Scientist: Which surface does this minibinder cover on its target, a DUF3558 domain-containing protein from an unclassified Rhodococcus?

The target: MRGTAEPVAMELFDPCTVVPDEAIRAAGADPASLEQGPSTESGKWKHCTWTAPDYYLNISVTTRRIGELESNPNYVDVVGTEVPGRRGSLEYSIAPDSRDQMCVVASPWSGGSITVMINRKQSAAATRQPCLLAGQAARIVSPTLPN

The starting binder: MKFSDITIEVLKRKGLTKESIKNFDEFEEDPEVYAVVENLYKENGLYGTISLEEFFKIVKEILQ

Co-folded model of the target and the binder:
């Protein structure tokens, strides 16, 4: 009997090439600072980094679903957040009381999740809050990304 | 590499502690953790001193 179903590997889109420069600039980062992260051997995610004066903007695309992120024991203070067109978006950090240093807004897409992280530079004395910046960046870039 | 600039206190401030990642089996496979480590690597000017892969191993050892 012929097999009519075969496993389909979900192909991750590359945030470095999909997100337009104007969206990066609107998010407060320098489009010219783009650095593509390496493809991991596992192929679980693709990663792109931009630099702003006081923080890094990191955008990742992963096959992990939102529920897998929500249940990850390394993520703390997980709350729902509003990203238009991205029902079920989450906001979190990776340690208690680290929200003054970094914050992630994660949103669903058909192949898994998109994460937008703001991570303060060690040298920064910036007063802007990482979660506010991450939410703003996520809302700016979300319309430019696949559903 | 400026080892004096990468301490347990720096890592802890970024949410990287033994307690926060002890169940994490694929440290470099978590994009948030990877990004924090990569950002530290870049901010501390380690290009040409050690590879990112070697730096990642050092971070894991510090967190042990």
């Amino acid at each position: 009997m012929r097999g009519t179903a075969e496993p389909v590997a979900m192909e991750l889109f590359d945030p470095c090439t999909v997100v337009p420069d104007e969206a990066i600039r609107a998010a407060g980062a320098d489009p010219a600072s783009l650095e593509q992260g390496p493809s991991t051997e596992s192929g679980k995610w693709k990663h792109c980094t931009w630099t702003a004066p006081d923080y890094y903007l990191n955008i990742s695309v992963t096959t992990r679903r939102i529920g897998e992120l929500e249940s990850n024991p390394n993520y703390v203070d997980v709350v729902g957040t509003e990203v238009p067109g991205r029902r079920g978006s989450l906001e979190y950090s990776i340690a208690p009381d680290s929200r003054d240093q970094m914050c992630v807004v994660a949103s669903p897409w058909s192949g898994g999740s998109i994460t937008v992280m703001i991570n303060r530079k060690q040298s920064a004395a910036a007063t802007r809050q990482p979660c506010l910046l991450a939410g703003q960046a996520a809302r700016i870039v979300s319309p430019t990304l696949p559903n | 590499m400026k080892f004096s600039d990468i301490t347990i206190e720096v890592l802890k401030r970024k949410g990287l502690t033994k307690e926060s990642i002890k169940n994490f089996d694929e440290f470099e496979e978590d994009p948030e953790v990877y990004a924090v480590v990569e950002n530290l690597y870049k901010e501390n000017g380690l290009y040409g001193t050690i590879s990112l892969e070697e730096f990642f191993k050092i971070v894991k050892e510090i967190l042990q």

Colleague: A face of strands and the surrounding loops, mixing aromatic side chains such as Trp45 and Tyr56 with polar ones such as Asn58 and Asn119. The binder lays its second helix across it. All structures and outcomes here are computed, with no experimental check.

Scientist: Is Phe24Ala + Glu43Arg worth making in the binder?

Colleague: Probably not; binding is predicted to fall sharply. Glu43, in the second helix, rests against the target's Tyr56, Lys121 and Gln122 and hydrogen-bonds to the backbone of Gln122 and Ser123. Arginine cannot accept those bonds, while losing Phe24, a loop residue off the interface, might weaken the binder's fold. No reliable complex emerges, and either swap could be responsible.

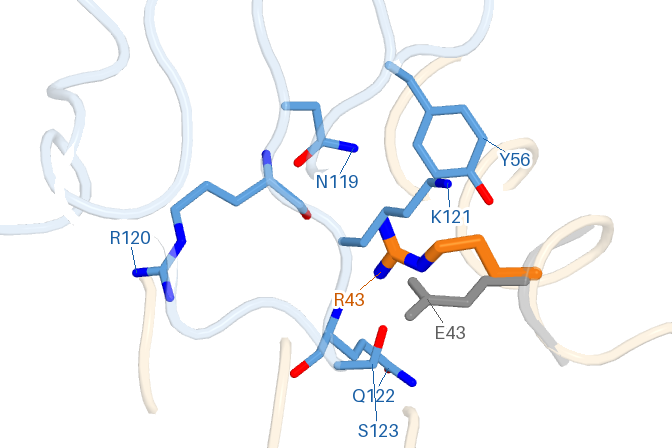
Glu43Arg overlaid on the earlier pose near Tyr56, Lys121, Gln122 and Ser123, with the old side chain gray, the new one orange and target residues blue. In every panel, a dashed line is a polar contact in that particular model; the text counts only contacts that most of the models share.

Scientist: Would Asn23Gln + Asn39Lys tighten or loosen the grip?

Colleague: Loosen it greatly, by prediction, leaving no dependable pose. Asn23 is in a loop without lasting target contact, but Asn39, in the second helix, lies against the target's Tyr56 and hydrogen-bonds to Asn58 and Asn119. That makes Lys39 the likelier cause.

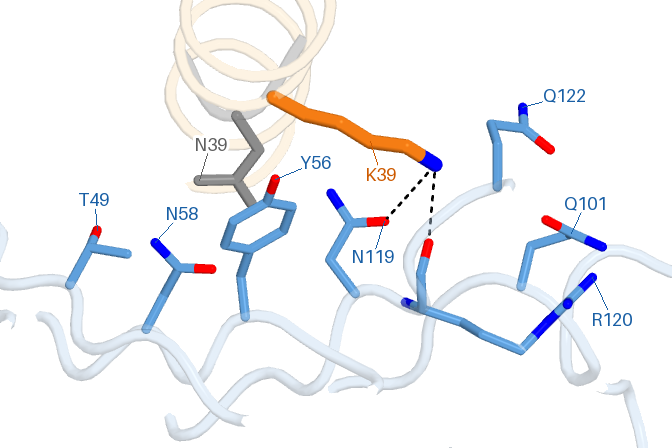
Asn39Lys with the target's Tyr56, Asn58 and Asn119.

Scientist: Is the binder improved by Asn39Lys alone?

Colleague: It appears not; predicted binding is far worse, again without a settled pose. So this swap suffices. A short amide both donates and accepts hydrogen bonds, whereas lysine is long, charged and only donates, which probably suits this polar site poorly.

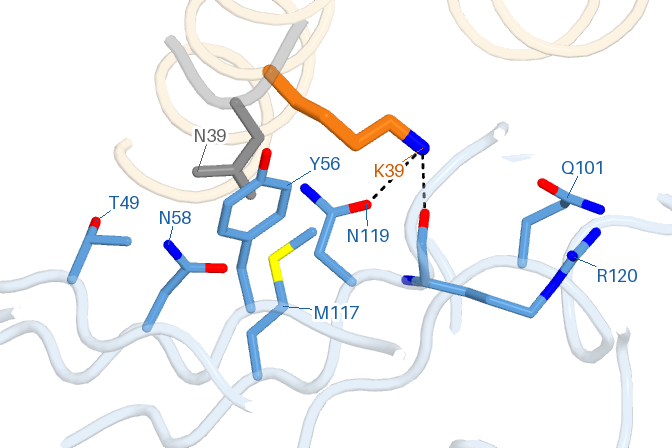
Asn39Lys amid the target's Thr49, Tyr56, Asn58 and Asn119.

Scientist: Is Gly15Asp + Asn39Gln deleterious to binding?

Colleague: Yes, severely in the prediction, with no trustworthy placement. Glutamine keeps the amide but may overreach Asn39's partners. Gly15, in a loop grazing the target's Ile94 and Ala95, may also leave little room for aspartate. The two effects can't be separated.

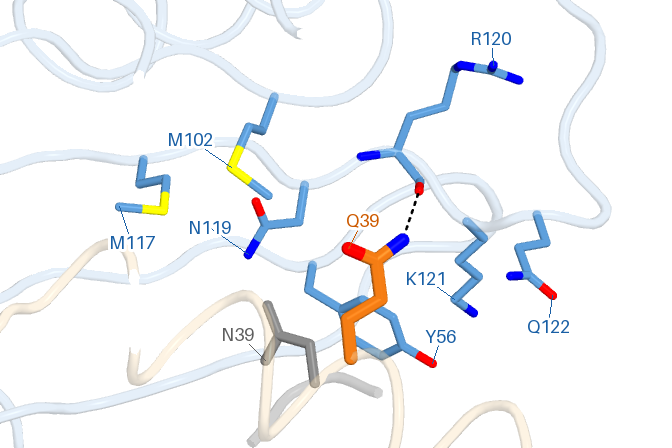
Asn39Gln near the target's Tyr56, Asn119 and Arg120.

Scientist: Is it correct to say Pro31Thr outperforms the running best?

Colleague: No; predicted performance is on par. Pro31, early in the second helix, sits against the target's Trp45 and Ser60. Threonine keeps both and adds His47, so another compact side chain seems to serve. We keep proline.

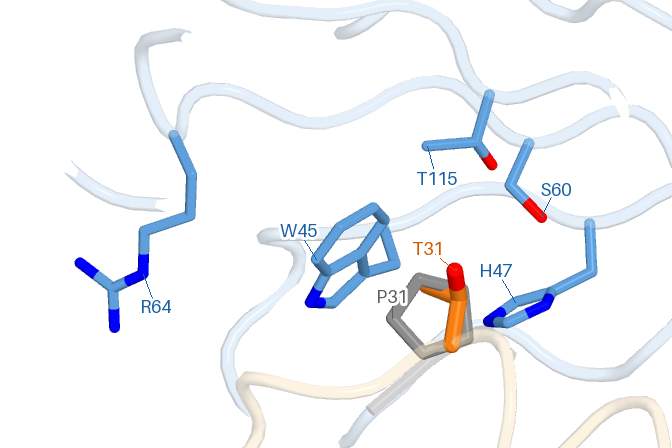
Pro31Thr beside the target's Trp45, His47 and Ser60.

Scientist: Is binding enhanced by Tyr34Ile + Ala35Leu?

Colleague: No, the model has it greatly diminished and cannot place the binder with confidence. In the second helix, Tyr34 leans on the target's Pro38 and Trp45, and Ala35 tucks against Asn58. Isoleucine gives up the broad ring, and leucine may crowd a tight spot; either could matter.

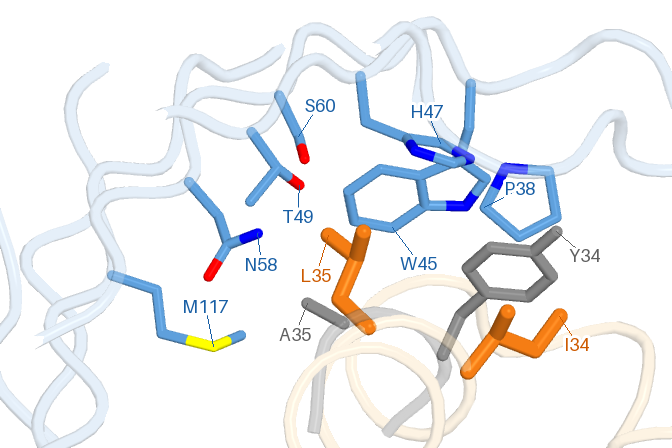
Tyr34Ile + Ala35Leu with the target's Pro38, Trp45 and Asn58.

Scientist: What about Val36Ala + Asn39Gln? Worth it?

Colleague: Probably not; weaker binding is predicted. Shortening Val36 in the second helix removes its nonpolar contact with the target's Met117. Gln39 stays against Tyr56 but trades the bonds to Asn58 and Asn119 for one to Arg120's backbone. Since a pose survives here, glutamine alone may not explain the collapse seen alongside Gly15Asp.

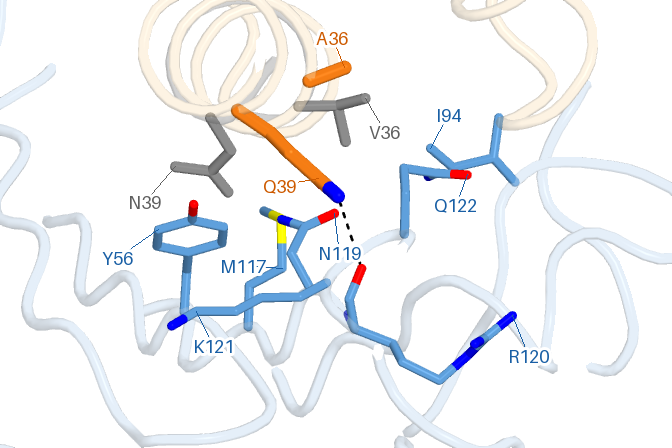
Val36Ala + Asn39Gln near the target's Tyr56, Met117, Asn119 and Arg120.

Scientist: Would Val10Ser strengthen or weaken the hold?

Colleague: Neither, the prediction suggests. Val10, in the first helix, only brushes the target's Gln122. Serine hydrogen-bonds to it, but the binder's Glu29 and Glu38 lose bonds elsewhere, perhaps offsetting that. Valine stays.

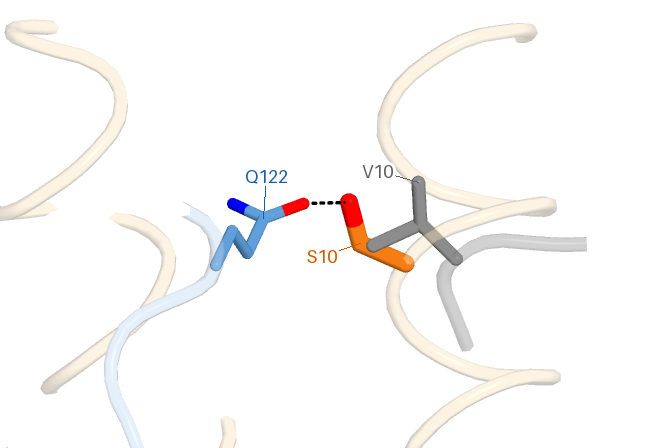
Val10Ser beside the target's Gln122.

Scientist: Does Leu16Tyr improve the binder?

Colleague: Apparently not; modelled binding worsens. Leu16, in a loop, skims the target's Ile94. Tyrosine reaches Pro96 and hydrogen-bonds to Asp97, but the binder's Lys14 loses its bonds to Asn119 and Arg120's backbone. The larger ring may win peripheral contacts by shifting the binder off more useful ones.

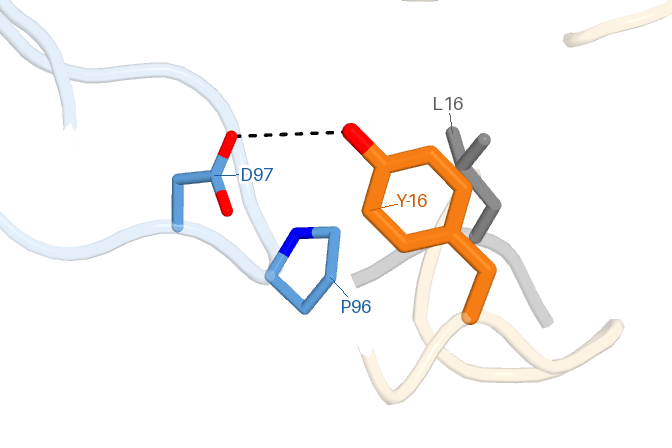
Leu16Tyr near the target's Pro96 and Asp97, with the old binder overlaid on the new pose.

Scientist: Is Thr17Arg + Glu38Lys harmful to binding?

Colleague: No; it is predicted to be advantageous, and becomes the running best. Loop residue Thr17 has no lasting contact, whereas arginine reaches the target's backbone at Asn74 and Ile94. In the second helix, Glu38 bonds to His47 and Thr49; lysine instead forms a salt bridge with the target's Glu35 and bonds to Gln36's backbone. Long, positive donors plausibly suit these carbonyls and the acid, though neither swap can take sole credit.

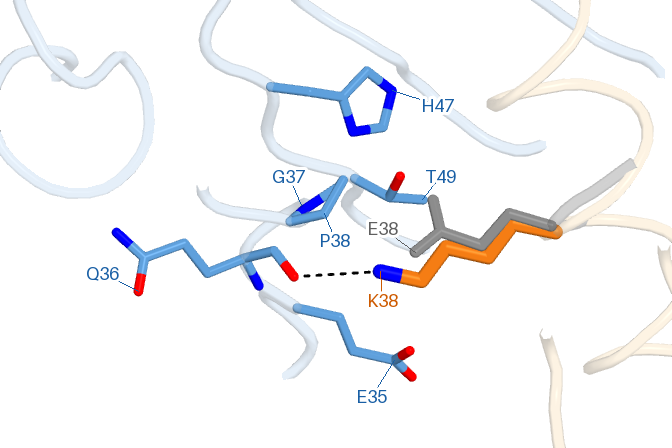
Glu38Lys with the target's Glu35, Gln36, His47 and Thr49.

Scientist: Is it fair to say Ala35Ser + Val36Tyr beats this new running best?

Colleague: No; it is predicted to underperform by a wide margin. Ser35 adds a hydrogen bond to the target's His47, and Tyr36 spreads beyond Met117 onto Ile94, Met102 and Asn119. Yet the binder's Lys14 loses Asn119, and Glu28 loses its backbone bond to Trp45. Extra bulk beneath the helix may disturb its seating despite the added contacts.

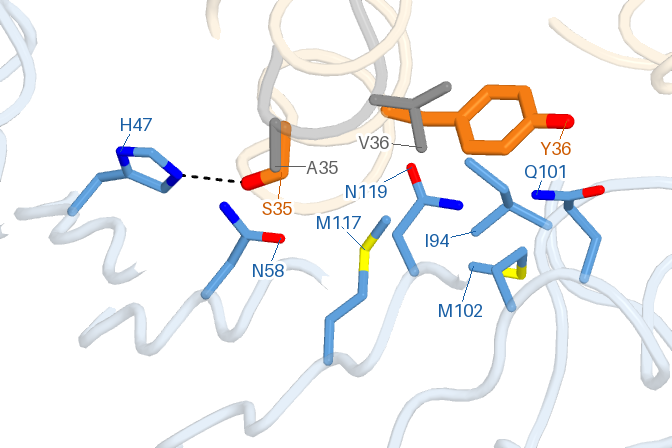
Ala35Ser + Val36Tyr among the target's His47, Asn58, Ile94, Met102, Met117 and Asn119.

Scientist: Does Glu32His enhance binding?

Colleague: No, predicted binding is essentially unaltered. Glu32, in the second helix, has a salt bridge to the target's Arg64 and hydrogen bonds to Tyr75 and Tyr92. Histidine keeps the Tyr92 bond and nestles against both tyrosines, Ile94, Val104, Thr115 and Met117. Packing seems to compensate for the lost charge pairing. Glutamate remains.

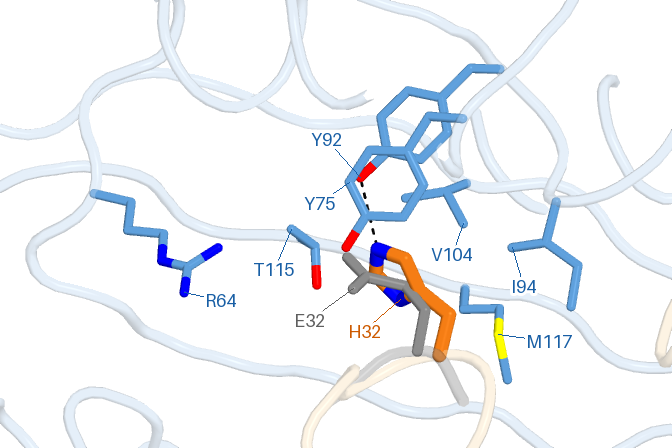
Glu32His among the target's Arg64, Tyr75, Tyr92, Val104 and Met117.

Scientist: Would Leu46Phe + Tyr47Glu be worthwhile?

Colleague: Probably not; a steep fall in binding is predicted. Both sit in the loop after the second helix. Tyr47 hydrogen-bonds to the target's Glu35, whereas glutamate loses that contact and may be repelled. Neither residue at position 46 holds the target, so any effect there is presumably through the fold.

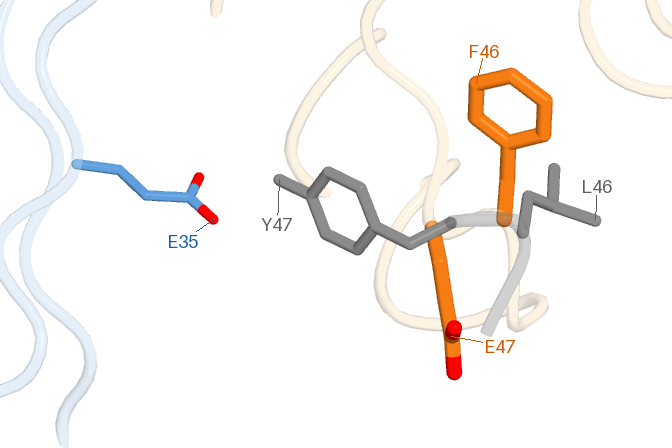
Leu46Phe + Tyr47Glu with the target's Glu35.

Scientist: Would Glu28Ala + Asp30Gln tighten or loosen the grip?

Colleague: The prediction is a much looser grip. In the loop before the second helix, Glu28 touches the target's Thr40 and bonds through its backbone to Trp45; Ala28 does neither. Gln30 settles against Tyr75, which Asp30 only grazes. Removing both acids near the target's Lys44 and Arg64 may weaken attraction or reshape the loop.

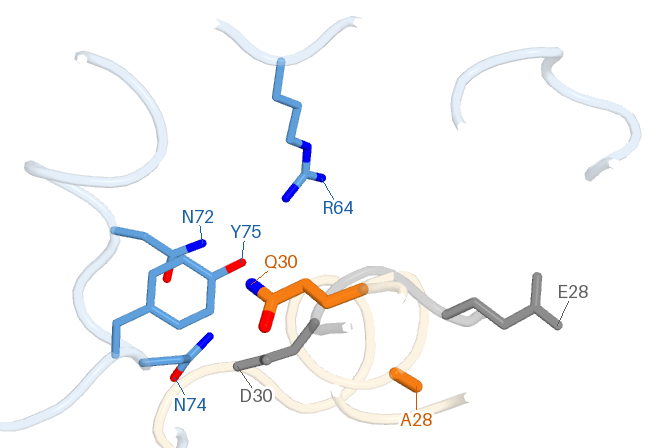
Glu28Ala + Asp30Gln near the target's Arg64, Asn72, Asn74 and Tyr75, with the old binder overlaid on the new pose.

Scientist: Is the binder improved by Lys14Trp?

Colleague: It appears not; computed binding is far weaker. From the first helix, Lys14 hydrogen-bonds to the target's Gln101, Asn119 and Arg120's backbone. Tryptophan loses them all and merely brushes Ala95. This cluster of acceptors seems to need a slender, flexible donor.

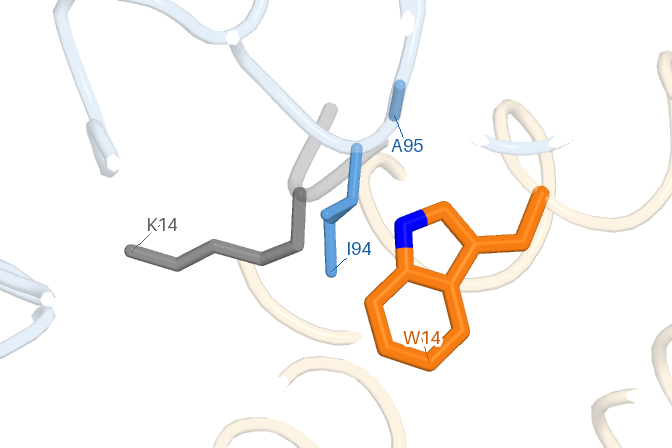
Lys14Trp near the target's Ile94 and Ala95, with the old binder overlaid on the new pose.

Scientist: Is Asn44Ala deleterious?

Colleague: No; a gain is predicted, making this the running best. Asn44, at the end of the second helix, hardly meets the target's Gln122, and alanine has no lasting contact. The binder's Met1 and Val10 now rest on Gln122, and Lys14 adds a bond to Gln101's backbone, although Lys38 loses its salt bridge. Alanine may steady the helix or make room; its own contacts don't explain the gain.

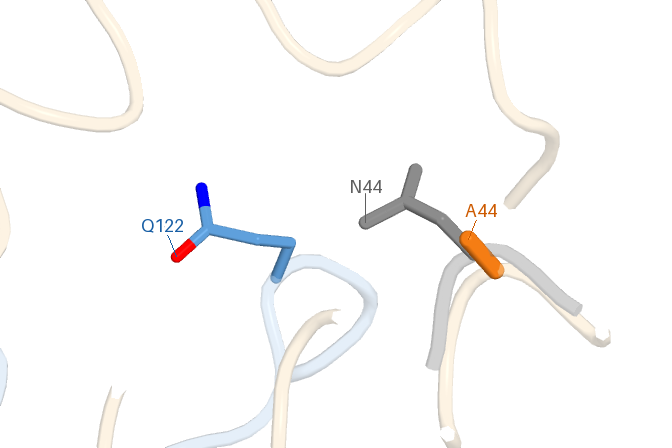
Asn44Ala beside the target's Gln122.

Scientist: Is it correct that Glu43Asp outperforms the running best?

Colleague: No; it underperforms in the prediction. Aspartate keeps the charge and the contacts with the target's Tyr56, Lys121 and Gln122, but loses the bond to Ser123's backbone. The binder's Asn39 also loses a bond to Thr49. Being one carbon shorter, aspartate probably lacks the reach.

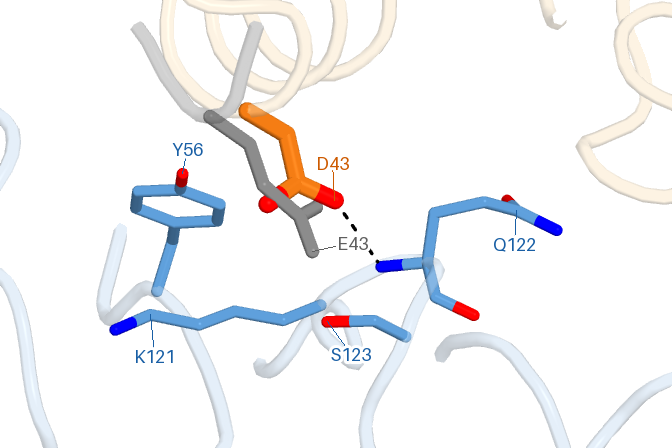
Glu43Asp with the target's Tyr56, Lys121, Gln122 and Ser123.

Scientist: Which design is best overall?

Colleague: The one carrying Thr17Arg + Glu38Lys + Asn44Ala. It is predicted to bind far better than the start, with a confidently modelled interface, although Arg17 no longer shows a steady target contact.

Its sequence: MKFSDITIEVLKRKGLRKESIKNFDEFEEDPEVYAVVKNLYKEAGLYGTISLEEFFKIVKEILQ

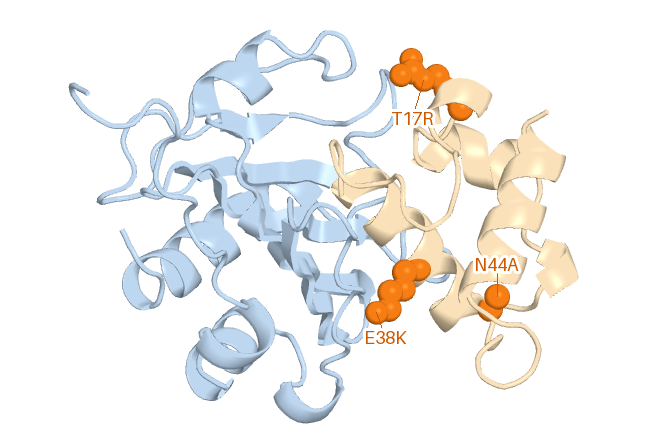
The final complex, with the target pale blue, the binder pale orange and the side chains of Thr17Arg, Glu38Lys and Asn44Ala as orange spheres.

Scientist: So what does this target want from a binder?

Colleague: The predictions favor polar side chains of well-matched length. The clearest cases are the binder's Lys14, donating to Gln101, Asn119 and Arg120's backbone; Asn39, fitting among Tyr56, Asn58 and Asn119; and Glu43, reaching the backbone of Gln122 and Ser123. Alanine is favored at position 44.

Paired swaps point less firmly to keeping the binder's Tyr34 against Trp45, compact Ala35 and Val36 against the strands, acids at 28 and 30, and Tyr47 by the target's Glu35, with Arg17 and Lys38 favored together. Position 10 tolerates serine, 31 threonine and 32 histidine.

The predictions argue against bulky rings at 14 or 16, lysine at 39 and a shorter acid at 43, and probably against crowding beneath the second helix or placing another acid beside the target's Glu35.